# A nanobody against a bacterial acyltransferase domain

Our target is a bacterial phospholipid/glycerol acyltransferase domain-containing protein.

Target sequence: MRTNYTRREEGEYNLFRTLFQKFVCTGLYATYCKTVFDLKIEGYREELKDKKFIVAGNHISAIDPFLVPHAIKKPVAFMAKKELFEGFWSRLYMDFLGAFAVDRDKLGVSTIKTALTIKNTNWTLGFFPQGTRQQKEEFSNITRGFATLAKATKCDILPVAIIGADEKSRHPFKSKIILKIGKLIPYSNNIDEMVDQWGDAISKLTGTKYTPRNKE

Starting nanobody, numbered sequentially like the target: QVQLQESGGGLVQAGGSLRLSCAASERTDGIVQIGWFRQGPGKEREFAAAISLYIGSTYYADSVKGRFTISRDNDKNTVYLQMNSLKPDDTAVYYCAAARELYLNGPPRPERFSYWGQGTQVTVSS

Modelled complex:
Amino acid sequence: MRTNYTRREEGEYNLFRTLFQKFVCTGLYATYCKTVFDLKIEGYREELKDKKFIVAGNHISAIDPFLVPHAIKKPVAFMAKKELFEGFWSRLYMDFLGAFAVDRDKLGVSTIKTALTIKNTNWTLGFFPQGTRQQKEEFSNITRGFATLAKATKCDILPVAIIGADEKSRHPFKSKIILKIGKLIPYSNNIDEMVDQWGDAISKLTGTKYTPRNKE
Amino acid sequence: QVQLQESGGGLVQAGGSLRLSCAASERTDGIVQIGWFRQGPGKEREFAAAISLYIGSTYYADSVKGRFTISRDNDKNTVYLQMNSLKPDDTAVYYCAAARELYLNGPPRPERFSYWGQGTQVTVSS
């Protein structure tokens, strides 16, 4: 039985895992959300099919990781907390979805190598830079991990805003869920700048307030 | 187990330059960052410069920023520290160190480095 989810090899991102994720994300979750929450995708552009990027979304609900691959029409390997790989069913589900484990405060060789490996496949790296679900009208203290990996992989960052999916406030058949795809943020050597550009993009797309990192 | 060997230390006049080298053994598979620390006479070991091996980010202590440049030769598995405009205060034993994890916040700290070289003496005369 697999016990280390920080390192994945290129062959693990095969046709079976791709079809499984598509079935779960589009077949189950997106179909349910289209019916129950009038799910809408805004800002998709056909040029995205041929581009390599890291997708980075705000995180407001447990279903966010399943809606993003549907919205961008690409399989996504999300970086997930190690704790999500500890339960038997949670581990099995995460493994089949192609997720890999990460420590939010530090990056080891295995995680970095997995990110580089995924770049060489048809899969897309996925990240929720807030680290935890945030359900407030403002946010701050964005983790640097996604921007560090964008620099390492030389991938631009695609912001995706998730709106209306908060479990506490959404109501079946009354609420709407919207995913808005923003402009690509060019990678750069300035990690803090990429973090702030992502924060500003999400703020613009959602109408929430972003407090930039204090450089003082 | 990674082995680190420093070279390039010596005596130099103030305003001069030295280039330190840190050769790592071929077993660098678990290393994400290599850095230089220094310990002056009667002082605590302090951070000087570091480079992330996969990401390529460089970090410098404020005391050396603009004067020192850290670089890497991927083919030779070697990290260099180019030290320009040297001052007597730069006199120290310089240690090469390697880390297994890259911490995302804060400057590189000695306790985060798992492997250390023997050190090389740099002496800057006035």
């Amino acid at each position: 039985m697999r016990t280390n989810y920080t390192r994945r090899e290129e062959g693990e991102y095969n046709l079976f895992r791709t079809l499984f994720q598509k079935f779960v994300c589009t077949g189950l979750y997106a179909t349910y959300c289209k019916t129950v929450f009038d799910l809408k995708i805004e800002g998709y552009r056909e040029e995205l099919k041929d581009k390599k990027f890291i997708v980075a979304g705000n995180h407001i609900s447990a279903i966010d990781p399943f809606l993003v691959p549907h919205a961008i029409k690409k399989p996504v390997a999300f970086m997930a907390k190690k704790e999500l790989f500890e339960g038997f069913w949670s581990r099995l589900y995460m493994d089949f979805l192609g997720a890999f484990a990460v420590d939010r405060d530090k990056l080891g060789v295995s995680t970095i190598k997995t990110a580089l490996t995924i770049k060489n496949t048809n899969w897309t790296l996925g990240f929720f830079p807030q680290g935890t679900r945030q359900q407030k009208e403002e946010f701050s203290n964005i983790t640097r991990g996604f921007a560090t990996l964008a620099k390492a992989t030389k991938c631009d960052i695609l912001p995706v805003a998730i709106i209306g999916a908060d479990e506490k406030s959404r109501h079946p058949f009354k609420s709407k869920i919207i995913l808005k795809i923003g402009k690509l943020i060019p990678y750069s050597n300035n990690i803090d700048e990429m973090v702030d550009q992502w924060g500003d993009a999400i703020s613009k797309l959602t109408g929430t307030k972003y407090t930039p990192r204090n450089k003082e | 187990q990674v082995q680190l060997q420093e070279s390039g230390g010596g005596l130099v006049q103030a305003g001069g330059s030295l280039r330190l080298s840190c050769a790592a053994s071929e077993r660098t598979d678990g290393i994400v960052q290599i850095g230089w620390f220094r310990q002056g006479p009667g002082k605590e070991r302090e951070f000087a410069a570091a480079i992330s091996l996969y990401i390529g980010s460089t970090y410098y202590a404020d005391s050396v920023k603009g004067r020192f440049t850290i670089s890497r030769d991927n083919d030779k598995n070697t990290v260099y520290l180019q030290m320009n405009s040297l001052k007597p205060d730069d006199t120290a034993v310089y240690y090469c160190a390697a880390a297994r994890e890259l911490y995302l916040n804060g400057p590189p700290r000695p306790e985060r480095f798992s492997y250390w070289g023997q050190g090389t003496q740099v002496t800057v005369s006035s």

Every structure here is predicted, and every verdict on binding is computed from those structures rather than measured.

## CDR3 and the target's loops

Round one is N105E, and by the model's reckoning it makes a stronger binder. The binder's N105 hydrogen-bonds to target R213, whereas E105 forms a salt bridge with it. Pairing opposite charges plausibly explains the gain, even though binder V32 loses touch with target G108. We carry E105 forward.

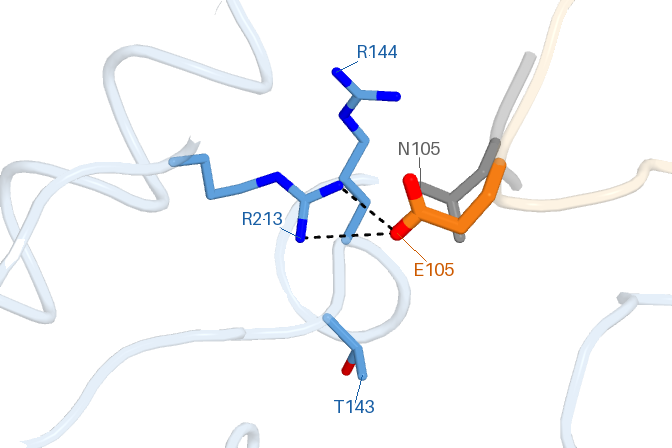
N105E near target T143, R144 and R213, with the old side chain gray, the new one orange and target residues blue. Throughout, dashed lines are the polar contacts of just the one model drawn; the text goes by what most predictions agree on, which may be fewer bonds.

Round two combines G30N, Y103F and L104R, and is likely to bind far less avidly than the best design so far. The binder's L104 normally packs against target D105, L107, G145 and T148, but this variant has no reliable placement. Arginine may suit that site poorly, though we cannot separate the three replacements.

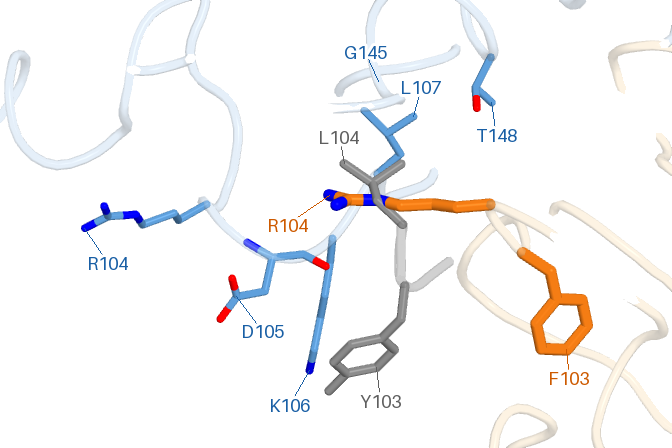
L104R and Y103F with target R104, D105, K106, L107, G145 and T148.

In round three, E101V with Y103H is predicted to hurt binding. Both binder positions still lie against target K106, but valine cannot keep glutamate's salt bridge. Losing it with no new packing in return may be the cost, or histidine may contribute.

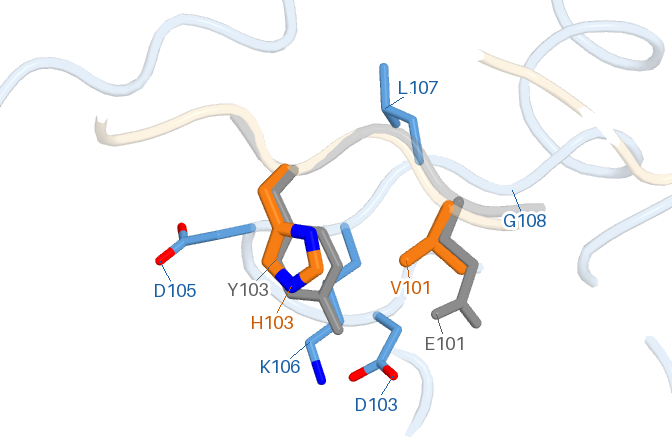
E101V and Y103H beside target D105, K106, L107 and G108.

Round four brings Y54G, Y103H and L104K. In a word or two, the prediction is much worse. Glycine removes the binder ring that rests on target V109, I112 and K113, while lysine puts a charge in leucine's place. Either could matter, but no dependable pose emerges to tell us.

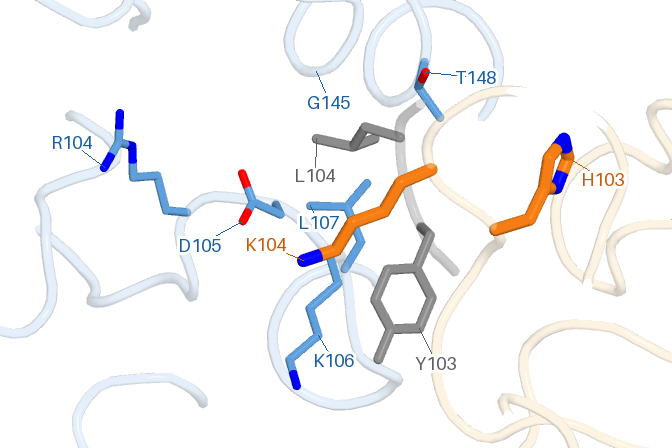
L104K and Y103H laid onto the earlier pose, near target D105, K106, L107, G145 and T148.

## The helical face and the adjoining loop

Round five, D29F with I55V, leaves the binder's predicted hold about as it was. Its D29 only grazes target V109 and K113, and F29 finds no consistent partner. Valine at binder position 55 keeps target T148 and K151 but loses A152, apparently at little cost. We keep neither replacement.

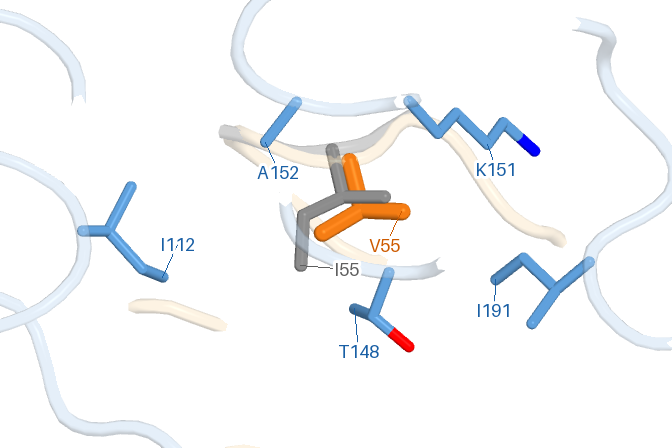
I55V with target I112, T148, K151, A152 and I191.

Round six pairs V32I with E101W, and the model reckons this a stronger binder. The binder's I32 keeps valine's contacts with target V109 and I112 and adds L107 and G108. Its W101 gives up the salt bridge but spreads across target K106, L107 and G108, and binder I55 now reaches target I112. Broader packing seems to outweigh the lost charge pair, though the credit belongs to the replacements jointly. Both go forward.

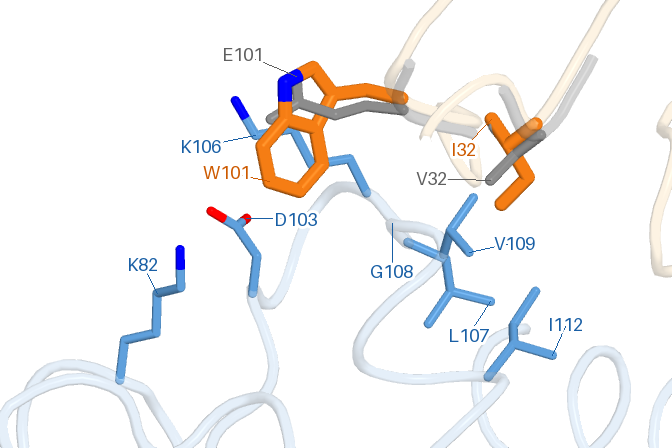
V32I and E101W with target K106, L107, G108, V109 and I112.

Round seven, Y103A with L104Q, is likely to bind much less avidly. Alanine removes the binder ring lying on target K106, and glutamine makes position 104 polar where leucine packs on target D105, L107 and G145. The model cannot settle on a pose, and either replacement could be responsible.

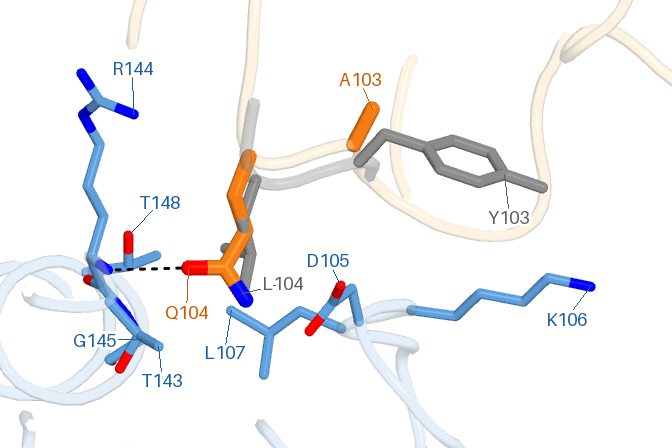
L104Q and Y103A with target D105, K106, L107, R144, G145 and T148.

In round eight, I32L with I55R is expected to hurt binding badly. The binder's I55 sits against target I112, T148 and K151, so arginine would bring positive charge toward a lysine. That is only an inference, since the pose is uncertain and leucine also reshapes position 32.

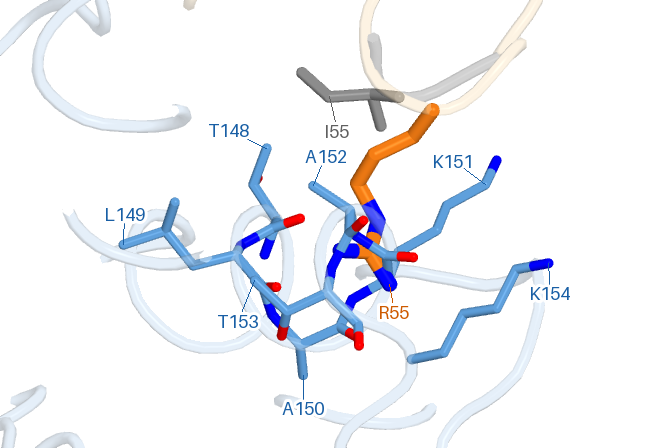
I55R laid onto the earlier pose, near target T148, K151, A152 and K154.

Round nine tries I32V with I55R, and I would sum up the prediction as far worse. Again there is no trustworthy pose. Valine at binder position 32 is compatible with docking in our earlier designs, so suspicion falls on the arginine these two rounds share.

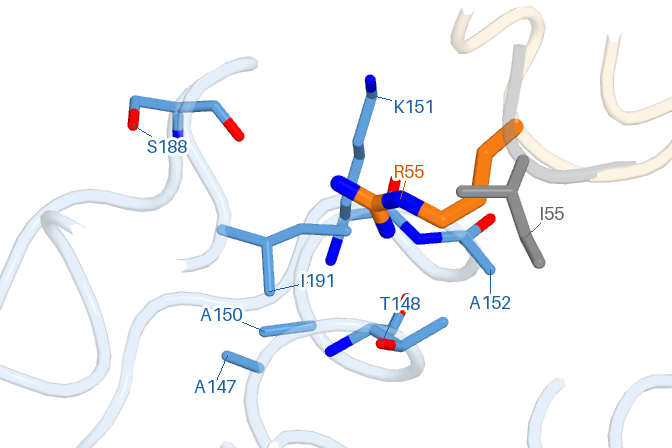
I55R laid onto the earlier pose, near target T148, K151, A152 and I191.

## Around target K106 and K151

Round ten makes G30Y, W101Y and L102F, leaving the predicted hold tighter. The binder's F102 preserves the backbone hydrogen bond to target L107 and adds packing on T148. Its Y101 stays on target K106 and G108 but lets go of L107, while Y30, like the glycine, merely brushes target V109. The new phenylalanine contact is an appealing explanation, but it is not isolated. All three are carried forward.

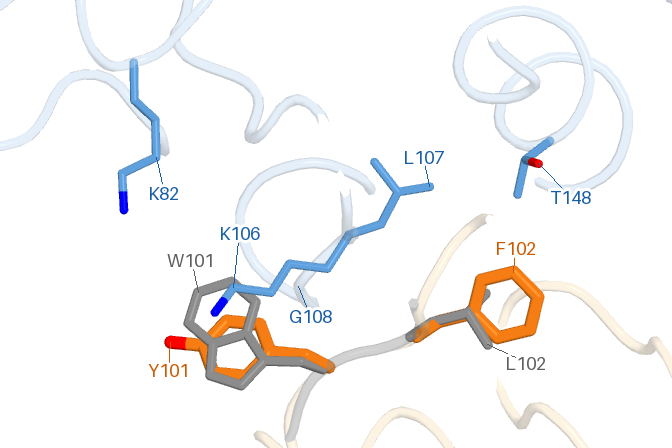
W101Y and L102F with target K106, L107, G108 and T148.

Round eleven combines G56H, S57R and Y101F, a weaker binder by the model's reckoning. The binder's R57 gives up serine's hydrogen bond to target K151 and sits near target R144, where like charges may repel. Binder I32 also loses target L107. New backbone hydrogen bonds from binder positions 55 and 56 to K151 apparently do not compensate, and F101 packs as tyrosine does.

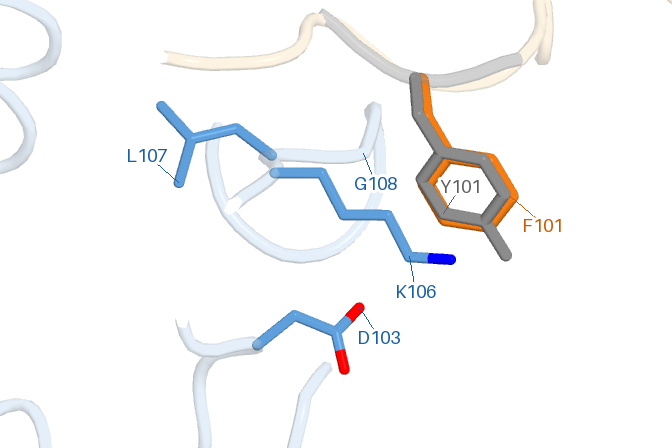
Y101F beside target D103, K106, L107 and G108.

Round twelve, G56D, is likely to bind about as well as the best design so far. You might expect a salt bridge with target K151, but aspartate, like glycine, hardly reaches it. Binder I32 again slips off target L107, without evident cost. We stay with glycine.

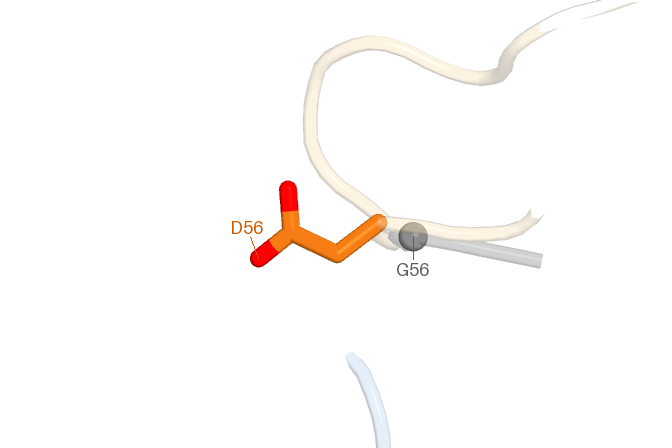
G56D, with no target residue close enough to be drawn.

In round thirteen, Y101R is predicted to hurt binding severely. The binder's arginine still lies against target K106, but it loses G108 and comes close to target K82. With just one replacement, the cause is easier to read: positive charge among lysines, together with reduced packing, is probably unfavorable.

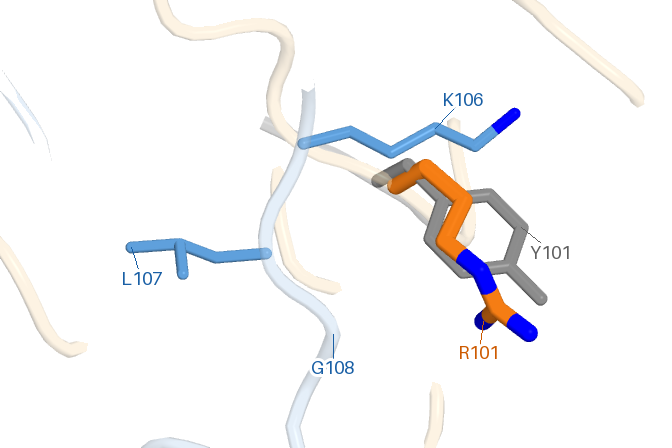
Y101R beside target K106, L107 and G108.

Round fourteen is I55Y, and my short summary of the forecast is much worse. The binder's tyrosine retains target I112 and K151 while exchanging T148 for A152. The contacts alone do not explain so large a drop; perhaps the ring is too bulky for this spot.

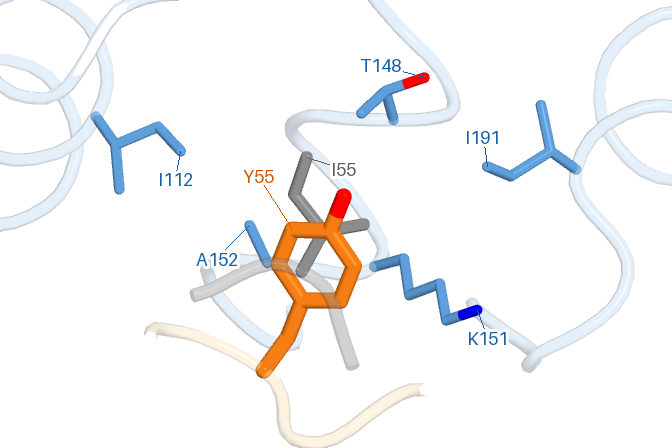
I55Y with target I112, T148, K151, A152 and I191.

Round fifteen, with I55V, Y101L and E105N, leaves the modelled hold far looser, with no convincing pose. The binder gives up its ring beside target K106 and the charge that pairs with target R213. Both V55 and N105 appear in earlier docked designs, so leucine or the accumulated losses may be responsible.

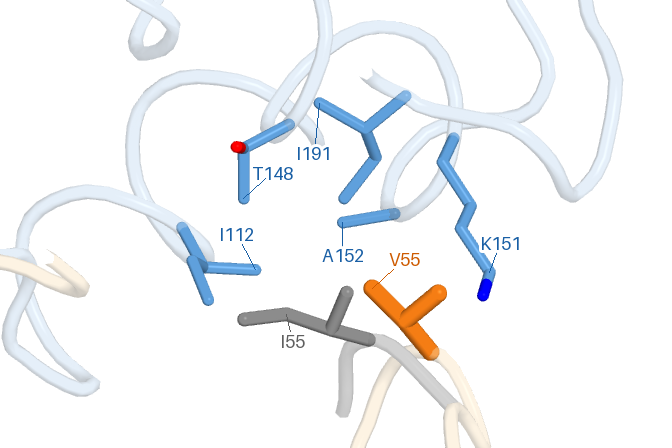
I55V laid onto the earlier pose, near target I112, T148, K151 and A152.

Round sixteen pairs Y54W with Y101F, and the model rates it about equal to the best design so far. The binder's W54 extends beyond target V109 and I112 to K113 and L116, yet the extra contact brings no net gain. Its F101 keeps target K106 and G108, suggesting that tyrosine's hydroxyl is dispensable. Neither replacement is kept.

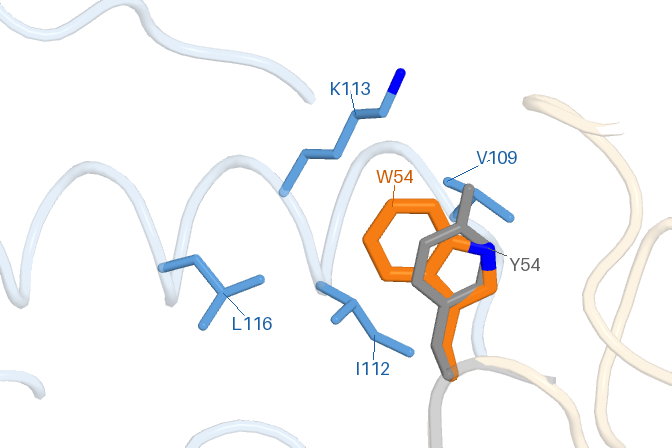
Y54W with target V109, I112, K113 and L116.

## What this target wants

The best design overall comes from round ten and differs from the start by G30Y, V32I, E101Y, L102F and N105E. It is predicted to bind far better than the starting nanobody, although confidence in its interface is only moderate.

Final sequence: QVQLQESGGGLVQAGGSLRLSCAASERTDYIIQIGWFRQGPGKEREFAAAISLYIGSTYYADSVKGRFTISRDNDKNTVYLQMNSLKPDDTAVYYCAAARYFYLEGPPRPERFSYWGQGTQVTVSS

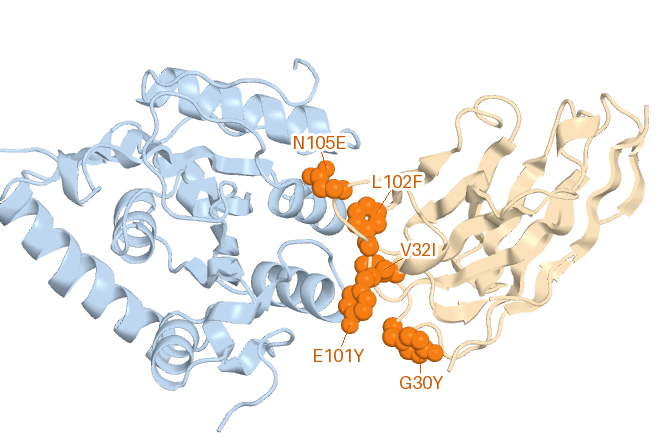
The final complex, with the target pale blue, the binder pale orange and side chains that differ from the start as orange spheres.

In the binder's CDR3, the predictions favor an aromatic ring at 101 against target K106 and G108, and glutamate at 105 opposite target R213. Between them, F102 and L104 form backbone hydrogen bonds to target L107 and D105, respectively, and both pack on T148, while Y103 rests on K106. Leucine at 104 looks worth preserving: every variant that replaces it loses its pose, though always with other changes present.

On the helical face, the predictions favor isoleucine at binder position 32 and an aromatic at 54, both covering target V109 and I112. Position 55 suits a compact, branched hydrophobic side chain, and S57 supplies a hydrogen bond to target K151. Binder positions 29, 30 and 56 show little direct involvement.

The predictions argue against a bulky tyrosine at binder position 55 and against positive charge facing this lysine- and arginine-rich surface. That warning is clearest at 101, and suggested by combined replacements at 55, 57 and 104.